Q: The target is a DUF4625 domain-containing protein from Bacteroidales: MKQIIYILFMFFAFIACDDTKVGYLEVDEVSYDPNTMIVQKNPDEEEEADRIERKYPWVSSPIQGILGTYPIHYKIAGVHTSDGDVESFYNEVQLRGDSCFEVPFENSIKEGTYYIDVNIYNQGYSLVRDSLFIIVVE

The starting nanobody is: ELQLVESGGGLVQAGGSLTVSCAASGFTFRTYAMHWSRQAPGKERELVATINSSGTTRYADTVKGRFTISRDNAKNTLYLQMNSLKPEDTAMYYCARTNGGPIYQFYWGQGTQVTVSG

This is the structural model for those sequences.
């Protein structure tokens, strides 16, 4: 009788752990604003004087409109370009834990337009937004 | 005080033309890249055109060949000439300036509505 209770308890605990999802994640309304970052390999000396002097990287705004259970993580799910080079993009571009894209001041990314798919995920959910951000390298 | 005020929106038939304007004040207009973006109902805001301080322009593929961005630095005014308009060009059109800081952000105007019928 005691041994049967142990077996039933372990069985129920195993099943309950396997079926439980934690929290929520809603990404249908997320966006970057602006949704396009223009990275200049030769920055304009008047407009970008501080970036040139201090060699600041190009950093996007953080994603907006996320609703979900922390912690929330971000990674690049895919990159599409017709005039650039995907390998050169992946060598240089970082998607930070705060959702900001970062491109070094000095970079080897081929000039072109890069459409970036973003995977947004937490413990219980993983969702992809196609072409959520655009980086233009010129 | 930085202000960007768009005007010139309205109703136009498909295939028609329209020019929208943005009056800028409160900053040295000639030294900043300026942008037009648009937002259709239920869609994300998208960059349409940009013009830098030296006059170099860039366009989204969806408008290339139909839209022309220009600036008049003497009047502190940004323009978007839109030709061969399509119903899918219907949107609120926003003037924007880059913020010039390490984080890539814009200061936005209030927008002007362009509606393309037909």
């Amino acid at each position: 009788m005691k041994q049967i209770i142990y077996i039933l308890f372990m069985f129920f605990a195993f099943i309950a752990c396997d079926d439980t999802k934690v929290g929520y994640l809603e990404v249908d309304e997320v966006s970057y604003d602006p949704n396009t970052m223009i990275v200049q390999k030769n920055p304009d000396e008047e407009e970008e004087a501080d970036r040139i002097e201090r060699k600041y990287p190009w950093v996007s705004s953080p994603i907006q409109g996320i609703l979900g259970t922390y912690p929330i993580h971000y990674k690049i799910a895919g990159v599409h370009t017709s005039d650039g080079d995907v390998e050169s993009f992946y060598n240089e571009v970082q998607l930070r834990g705060d959702s900001c894209f970062e491109v070094p001041f000095e970079n080897s990314i081929k000039e072109g337009t890069y459409y970036i798919d973003v995977n947004i995920y937490n413990q219980g959910y993983s969702l992809v937004r196609d072409s959520l951000f655009i980086i233009v390298v010129e | 005080e930085l202000q960007l005020v768009e005007s010139g929106g309205g109703l136009v038939q498909a295939g028609g033309s329209l020019t929208v304007s943005c009056a800028a004040s409160g900053f040295t207009f000639r030294t900043y890249a300026m942008h037009w973006s648009r937002q259709a109902p239920g869609k994300e805001r998208e960059l349409v055109a940009t013009i830098n301080s030296s006059g170099t322009t860039r366009y989204a593929d969806t408008v290339k060949g139909r839209f022309t961005i220009s600036r008049d630095n003497a009047k502190n005014t940004l323009y978007l000439q839109m030709n061969s308009l399509k119903p899918e060009d219907t949107a609120m059109y926003y003037c924007a300036r880059t913020n010039g800081g390490p984080i890539y952000q814009f200061y936005w105007g209030q927008g002007t509505q362009v509606t393309v019928s037909g």

Every structure and binding outcome here is predicted from a modeled interface, not measured.

What happens on mutating the binder's threonine 98 to tyrosine and glycine 101 to aspartate?

A: In CDR3, Thr98 grazes target Glu47, and Gly101's backbone hydrogen-bonds to target Arg51. The pair scores far below the start, our baseline, with no reliable placement. Either larger side chain might distort the loop.

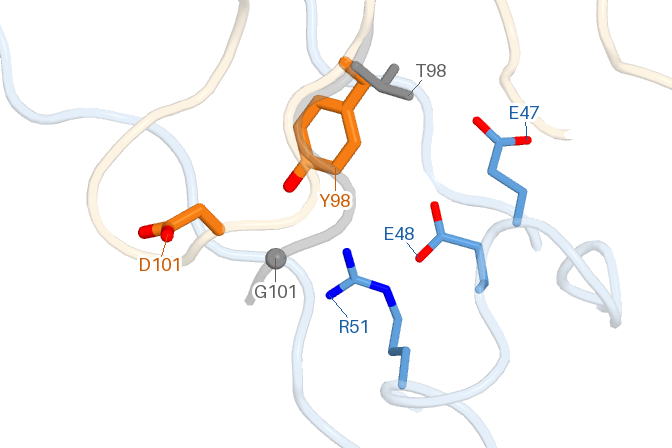
Tyr98 and Asp101 overlaid on the baseline pose near target Glu47 and Arg51, with old side chains gray, new ones orange and target residues blue. Throughout, dashed lines are the polar contacts of just the one model drawn; the text goes by what most predictions agree on, which may be fewer bonds.

Q: What about isoleucine 103 to valine?

A: Ile103, in CDR3, rests against target Val59. Valine greatly underperforms in silico and leaves the pose uncertain. One lost carbon may loosen the fit, though that hardly explains so large a drop.

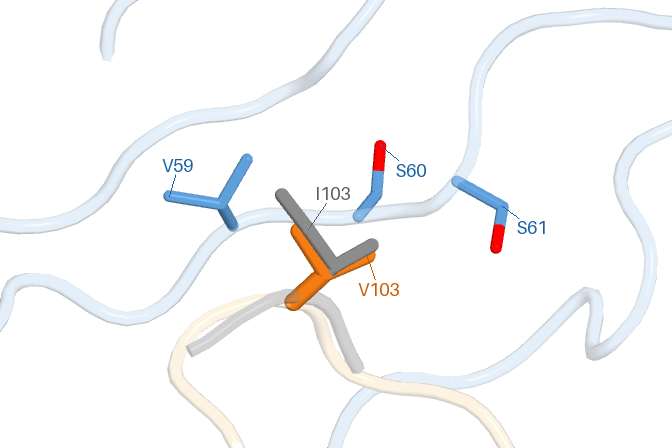
Isoleucine 103 to valine, beside target Val59, Ser60 and Ser61.

Q: And glycine 101 to arginine?

A: This replaces the glycine bonded to target Arg51, and is computed to be highly unfavorable. No dependable pose emerges. The loop may need glycine's flexibility, or the arginines may repel.

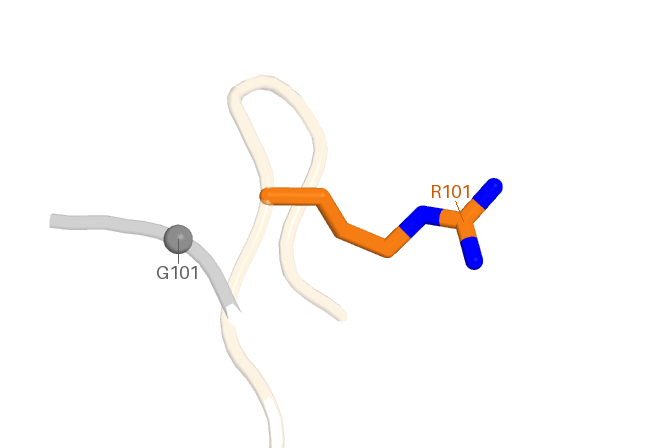
Glycine 101 to arginine on the baseline pose, with no target residue close enough to draw.

Q: How about arginine 58 to tyrosine with tyrosine 104 to glutamate?

A: Arg58, in CDR2, touches target Val136. Tyr104, in CDR3, lies against target Pro34, Met37, Ile38 and Trp58, hydrogen-bonding with Ile38, Val59 and Ser61. This step scores far below the baseline, without a credible pose. Charge in that hydrophobic pocket is a likely cause, though the mutations are not separated here.

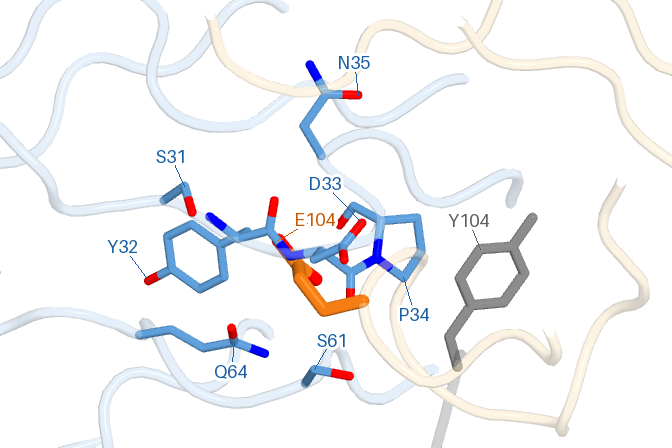
Tyrosine 104 to glutamate on the baseline pose, near target Asp33, Pro34 and Ser61.

Q: What does isoleucine 103 to aspartate do?

A: Putting a charge at the contact with target Val59 is predicted to destabilize the complex severely, leaving its geometry unresolved. Taken with valine, this suggests that both size and hydrophobicity matter.

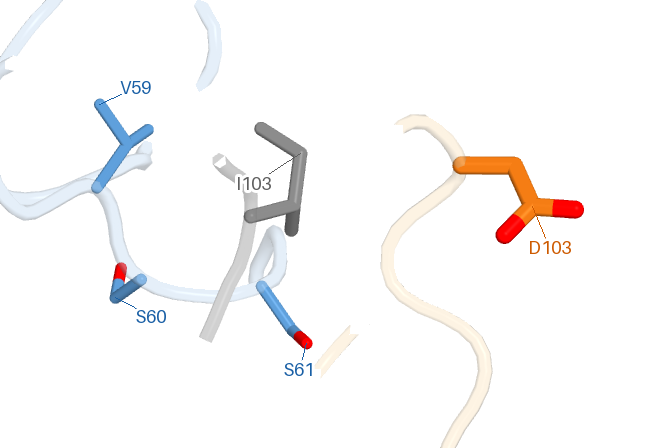
Isoleucine 103 to aspartate on the baseline pose, near target Val59.

Q: And asparagine 52 to arginine?

A: Asn52, in CDR2, only brushes target Glu47. Arginine outperforms it in silico and joins the baseline. It reaches target Gln40 and forms a salt bridge with Glu138, so length and positive charge probably suit this acidic patch. Binder Ser53 also shifts its hydrogen bonding from target Asp44 to Glu47.

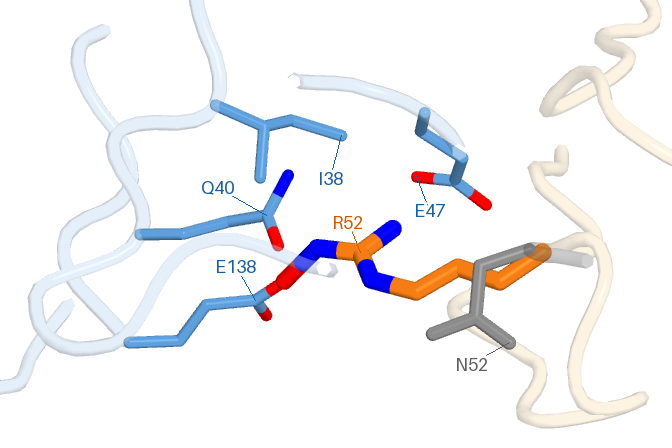
Asparagine 52 to arginine, among target Gln40, Glu47 and Glu138.

Q: What about arginine 52 to asparagine with arginine 58 to leucine?

A: Both arginines now pair with target Glu138. Replacing them is computed to be very unfavorable, with no trustworthy pose, plausibly because that acid loses both partners.

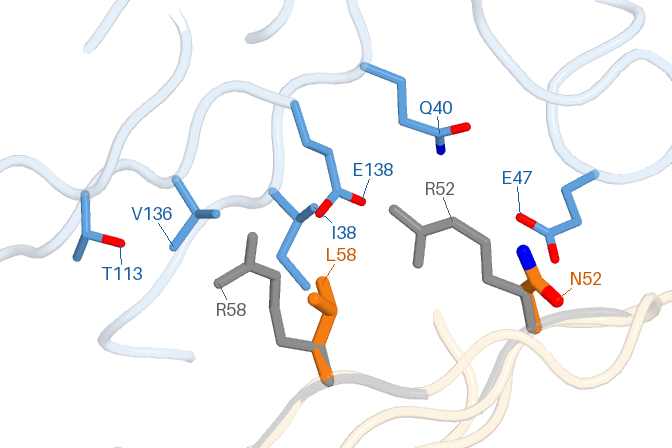
Asn52 and Leu58 overlaid on the baseline pose, near target Gln40, Val136 and Glu138.

Q: And arginine 52 to glutamate with tyrosine 104 to valine?

A: Arg52 contacts target Gln40 and Glu138, while Tyr104 occupies the hydrophobic pocket. The variant falls far below the baseline and cannot be placed reliably. Glutamate may repel Glu138, and valine may underfill the pocket.

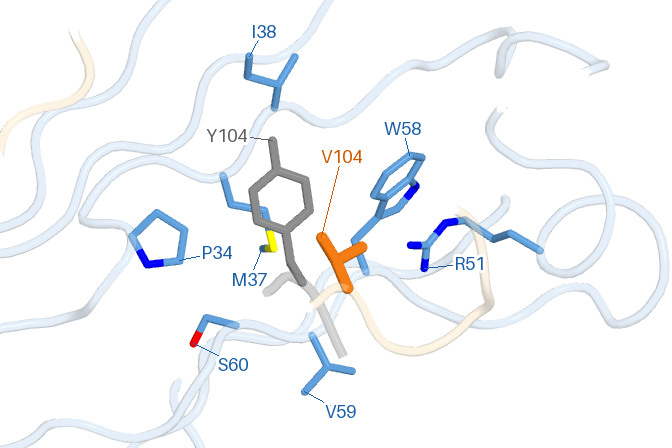
Tyrosine 104 to valine on the baseline pose, near target Pro34, Met37 and Trp58.

Q: How does phenylalanine 106 to aspartate fare?

A: Phe106, in CDR3, leans on target Pro34. Aspartate underperforms heavily in silico, giving no settled pose. Aromatic rings stack well against proline, which a small acid probably cannot mimic.

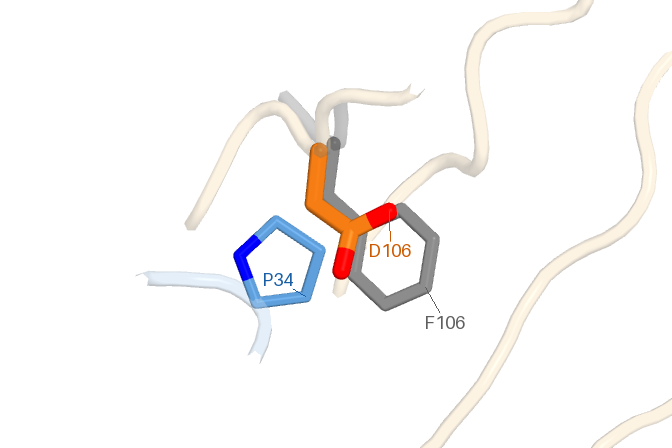
Phenylalanine 106 to aspartate, beside target Pro34.

Q: What about tyrosine 104 to phenylalanine?

A: This removes the hydroxyl bonded to the backbone of target Ile38. It is predicted to stabilize the complex and is carried forward. Phe104 still touches target Pro34, Met37 and Ile38 and keeps the backbone bond to Val59. The pocket seems to want the ring, while the hydroxyl may not repay the cost of burial.

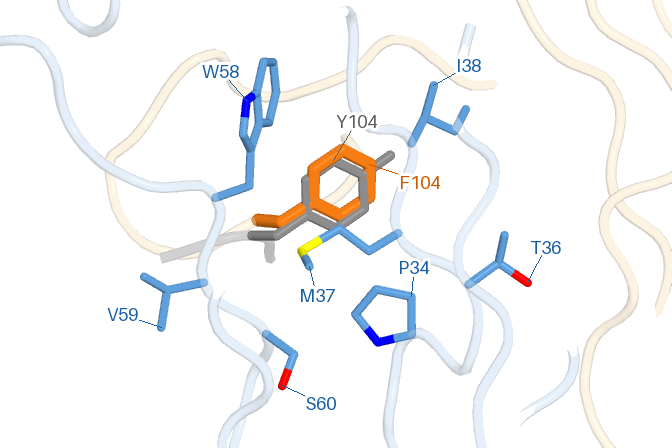
Tyrosine 104 to phenylalanine, among target Pro34, Met37, Ile38 and Trp58.

Q: And arginine 58 to valine?

A: Arg58 touches target Val136 and pairs with Glu138. Valine scores about level with the baseline, so arginine stays. Val58 meets target Ile38 instead, and that nonpolar contact may offset the lost salt bridge.

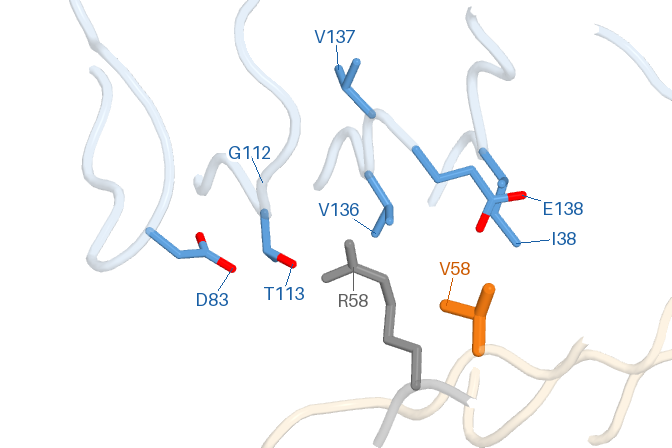
Arginine 58 to valine, near target Ile38, Val136 and Glu138.

Q: What comes of threonine 56 to arginine with arginine 58 to tyrosine?

A: Thr56, in CDR2, has no steady contact, while Arg58 meets target Val136 and Glu138. The pair scores above the baseline, and both are kept. Arg56 takes over the salt bridge to target Glu138, and Tyr58 spreads across target Thr36, Ile38 and Val136. Dividing the charged and nonpolar roles probably helps, though neither mutation can be credited alone.

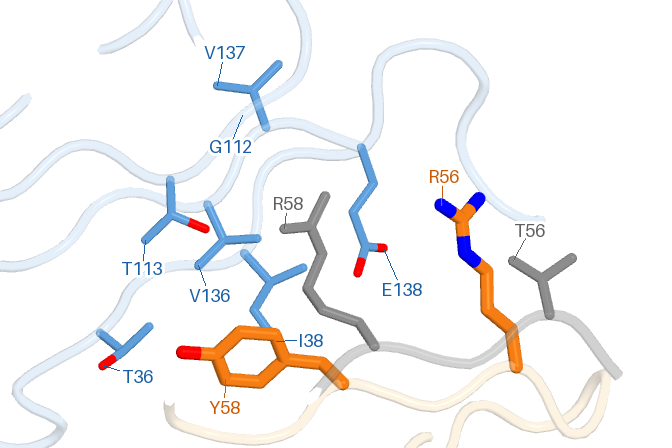
Threonine 56 to arginine and arginine 58 to tyrosine, near target Thr36, Ile38, Val136 and Glu138.

Q: How about threonine 31 to valine?

A: Thr31, in CDR1, sits against target Glu46. The mutation is computed to be roughly neutral and is not kept. Similarly shaped valine makes the same contact, suggesting the hydroxyl matters little.

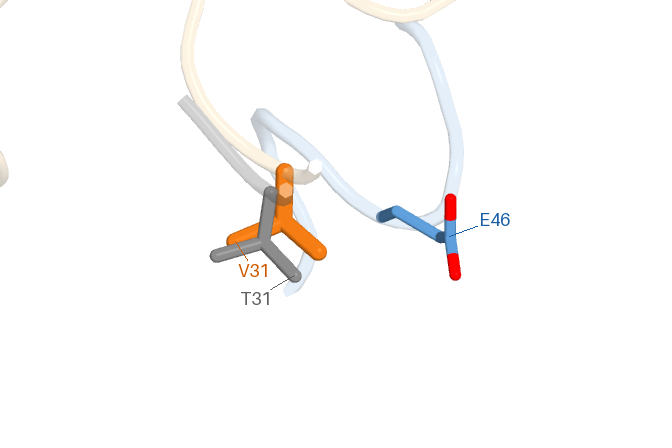
Threonine 31 to valine, beside target Glu46.

Q: And arginine 52 to isoleucine?

A: Arg52 hydrogen-bonds to target Gln40, touches Glu47 and pairs with Glu138. Isoleucine is predicted to destabilize the complex sharply, leaving no convincing pose. A shorter, nonpolar side chain presumably cannot serve these polar partners.

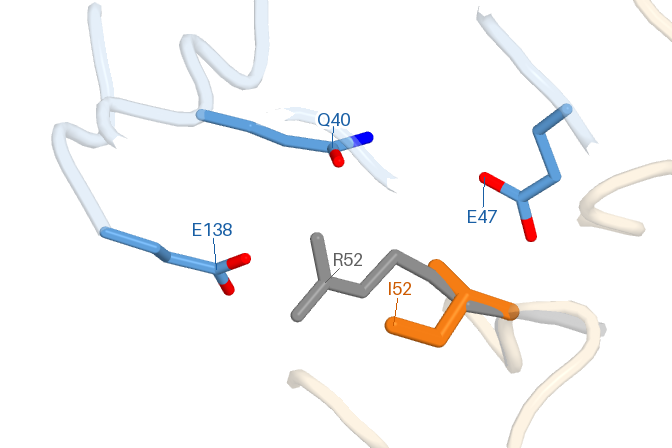
Arginine 52 to isoleucine on the baseline pose, near target Gln40, Glu47 and Glu138.

Q: What about tyrosine 58 to lysine with phenylalanine 106 to tyrosine?

A: Tyr58 covers target Thr36, Ile38 and Val136, and Phe106 meets target Pro34. This step greatly underperforms in silico. Lys58 trades that coverage for a salt bridge to target Glu138, while Tyr106 keeps the proline contact. Lost packing may be responsible, but the added hydroxyl cannot be ruled out.

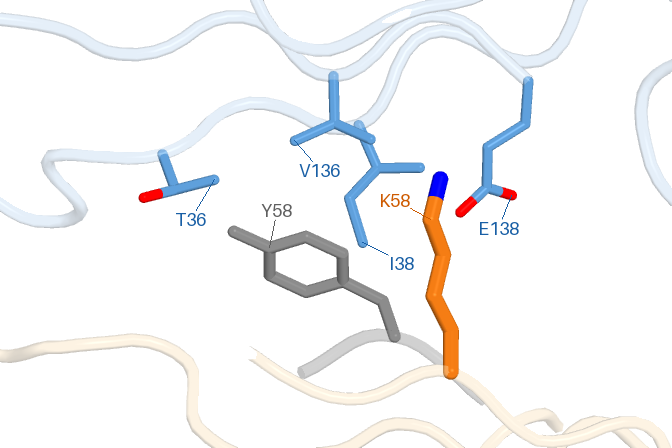
Tyrosine 58 to lysine, near target Thr36, Ile38, Val136 and Glu138.

Q: Which design ranks highest overall?

A: The one carrying Arg52, Arg56, Tyr58 and Phe104, which scores far above the start with a confidently predicted interface: ELQLVESGGGLVQAGGSLTVSCAASGFTFRTYAMHWSRQAPGKERELVATIRSSGRTYYADTVKGRFTISRDNAKNTLYLQMNSLKPEDTAMYYCARTNGGPIFQFYWGQGTQVTVSG

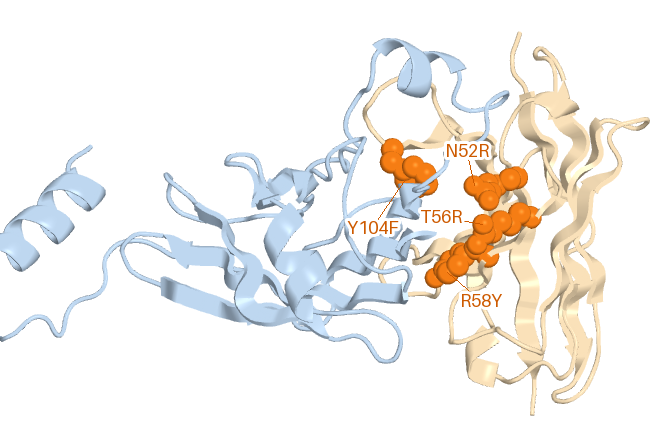
The final complex, with the target pale blue, the binder pale orange and the mutated side chains as orange spheres.

Q: What does this target want from a binder?

A: The predictions favor a hydrophobic CDR3: Ile103 against target Val59, Phe104 among target Pro34, Met37, Ile38 and Trp58, and Phe106 on that same proline. In CDR2, they favor long, positive side chains at 52 and 56 facing target Glu138, alongside Tyr58 over target Thr36, Ile38 and Val136. Binder position 31 accepts threonine or valine.

They disfavor replacing the binder's Gly101 or Arg52, shortening Ile103, and putting acids into the hydrophobic CDR3 contacts. An extra polar bond is not automatically a predicted gain, particularly where packing is given up for it.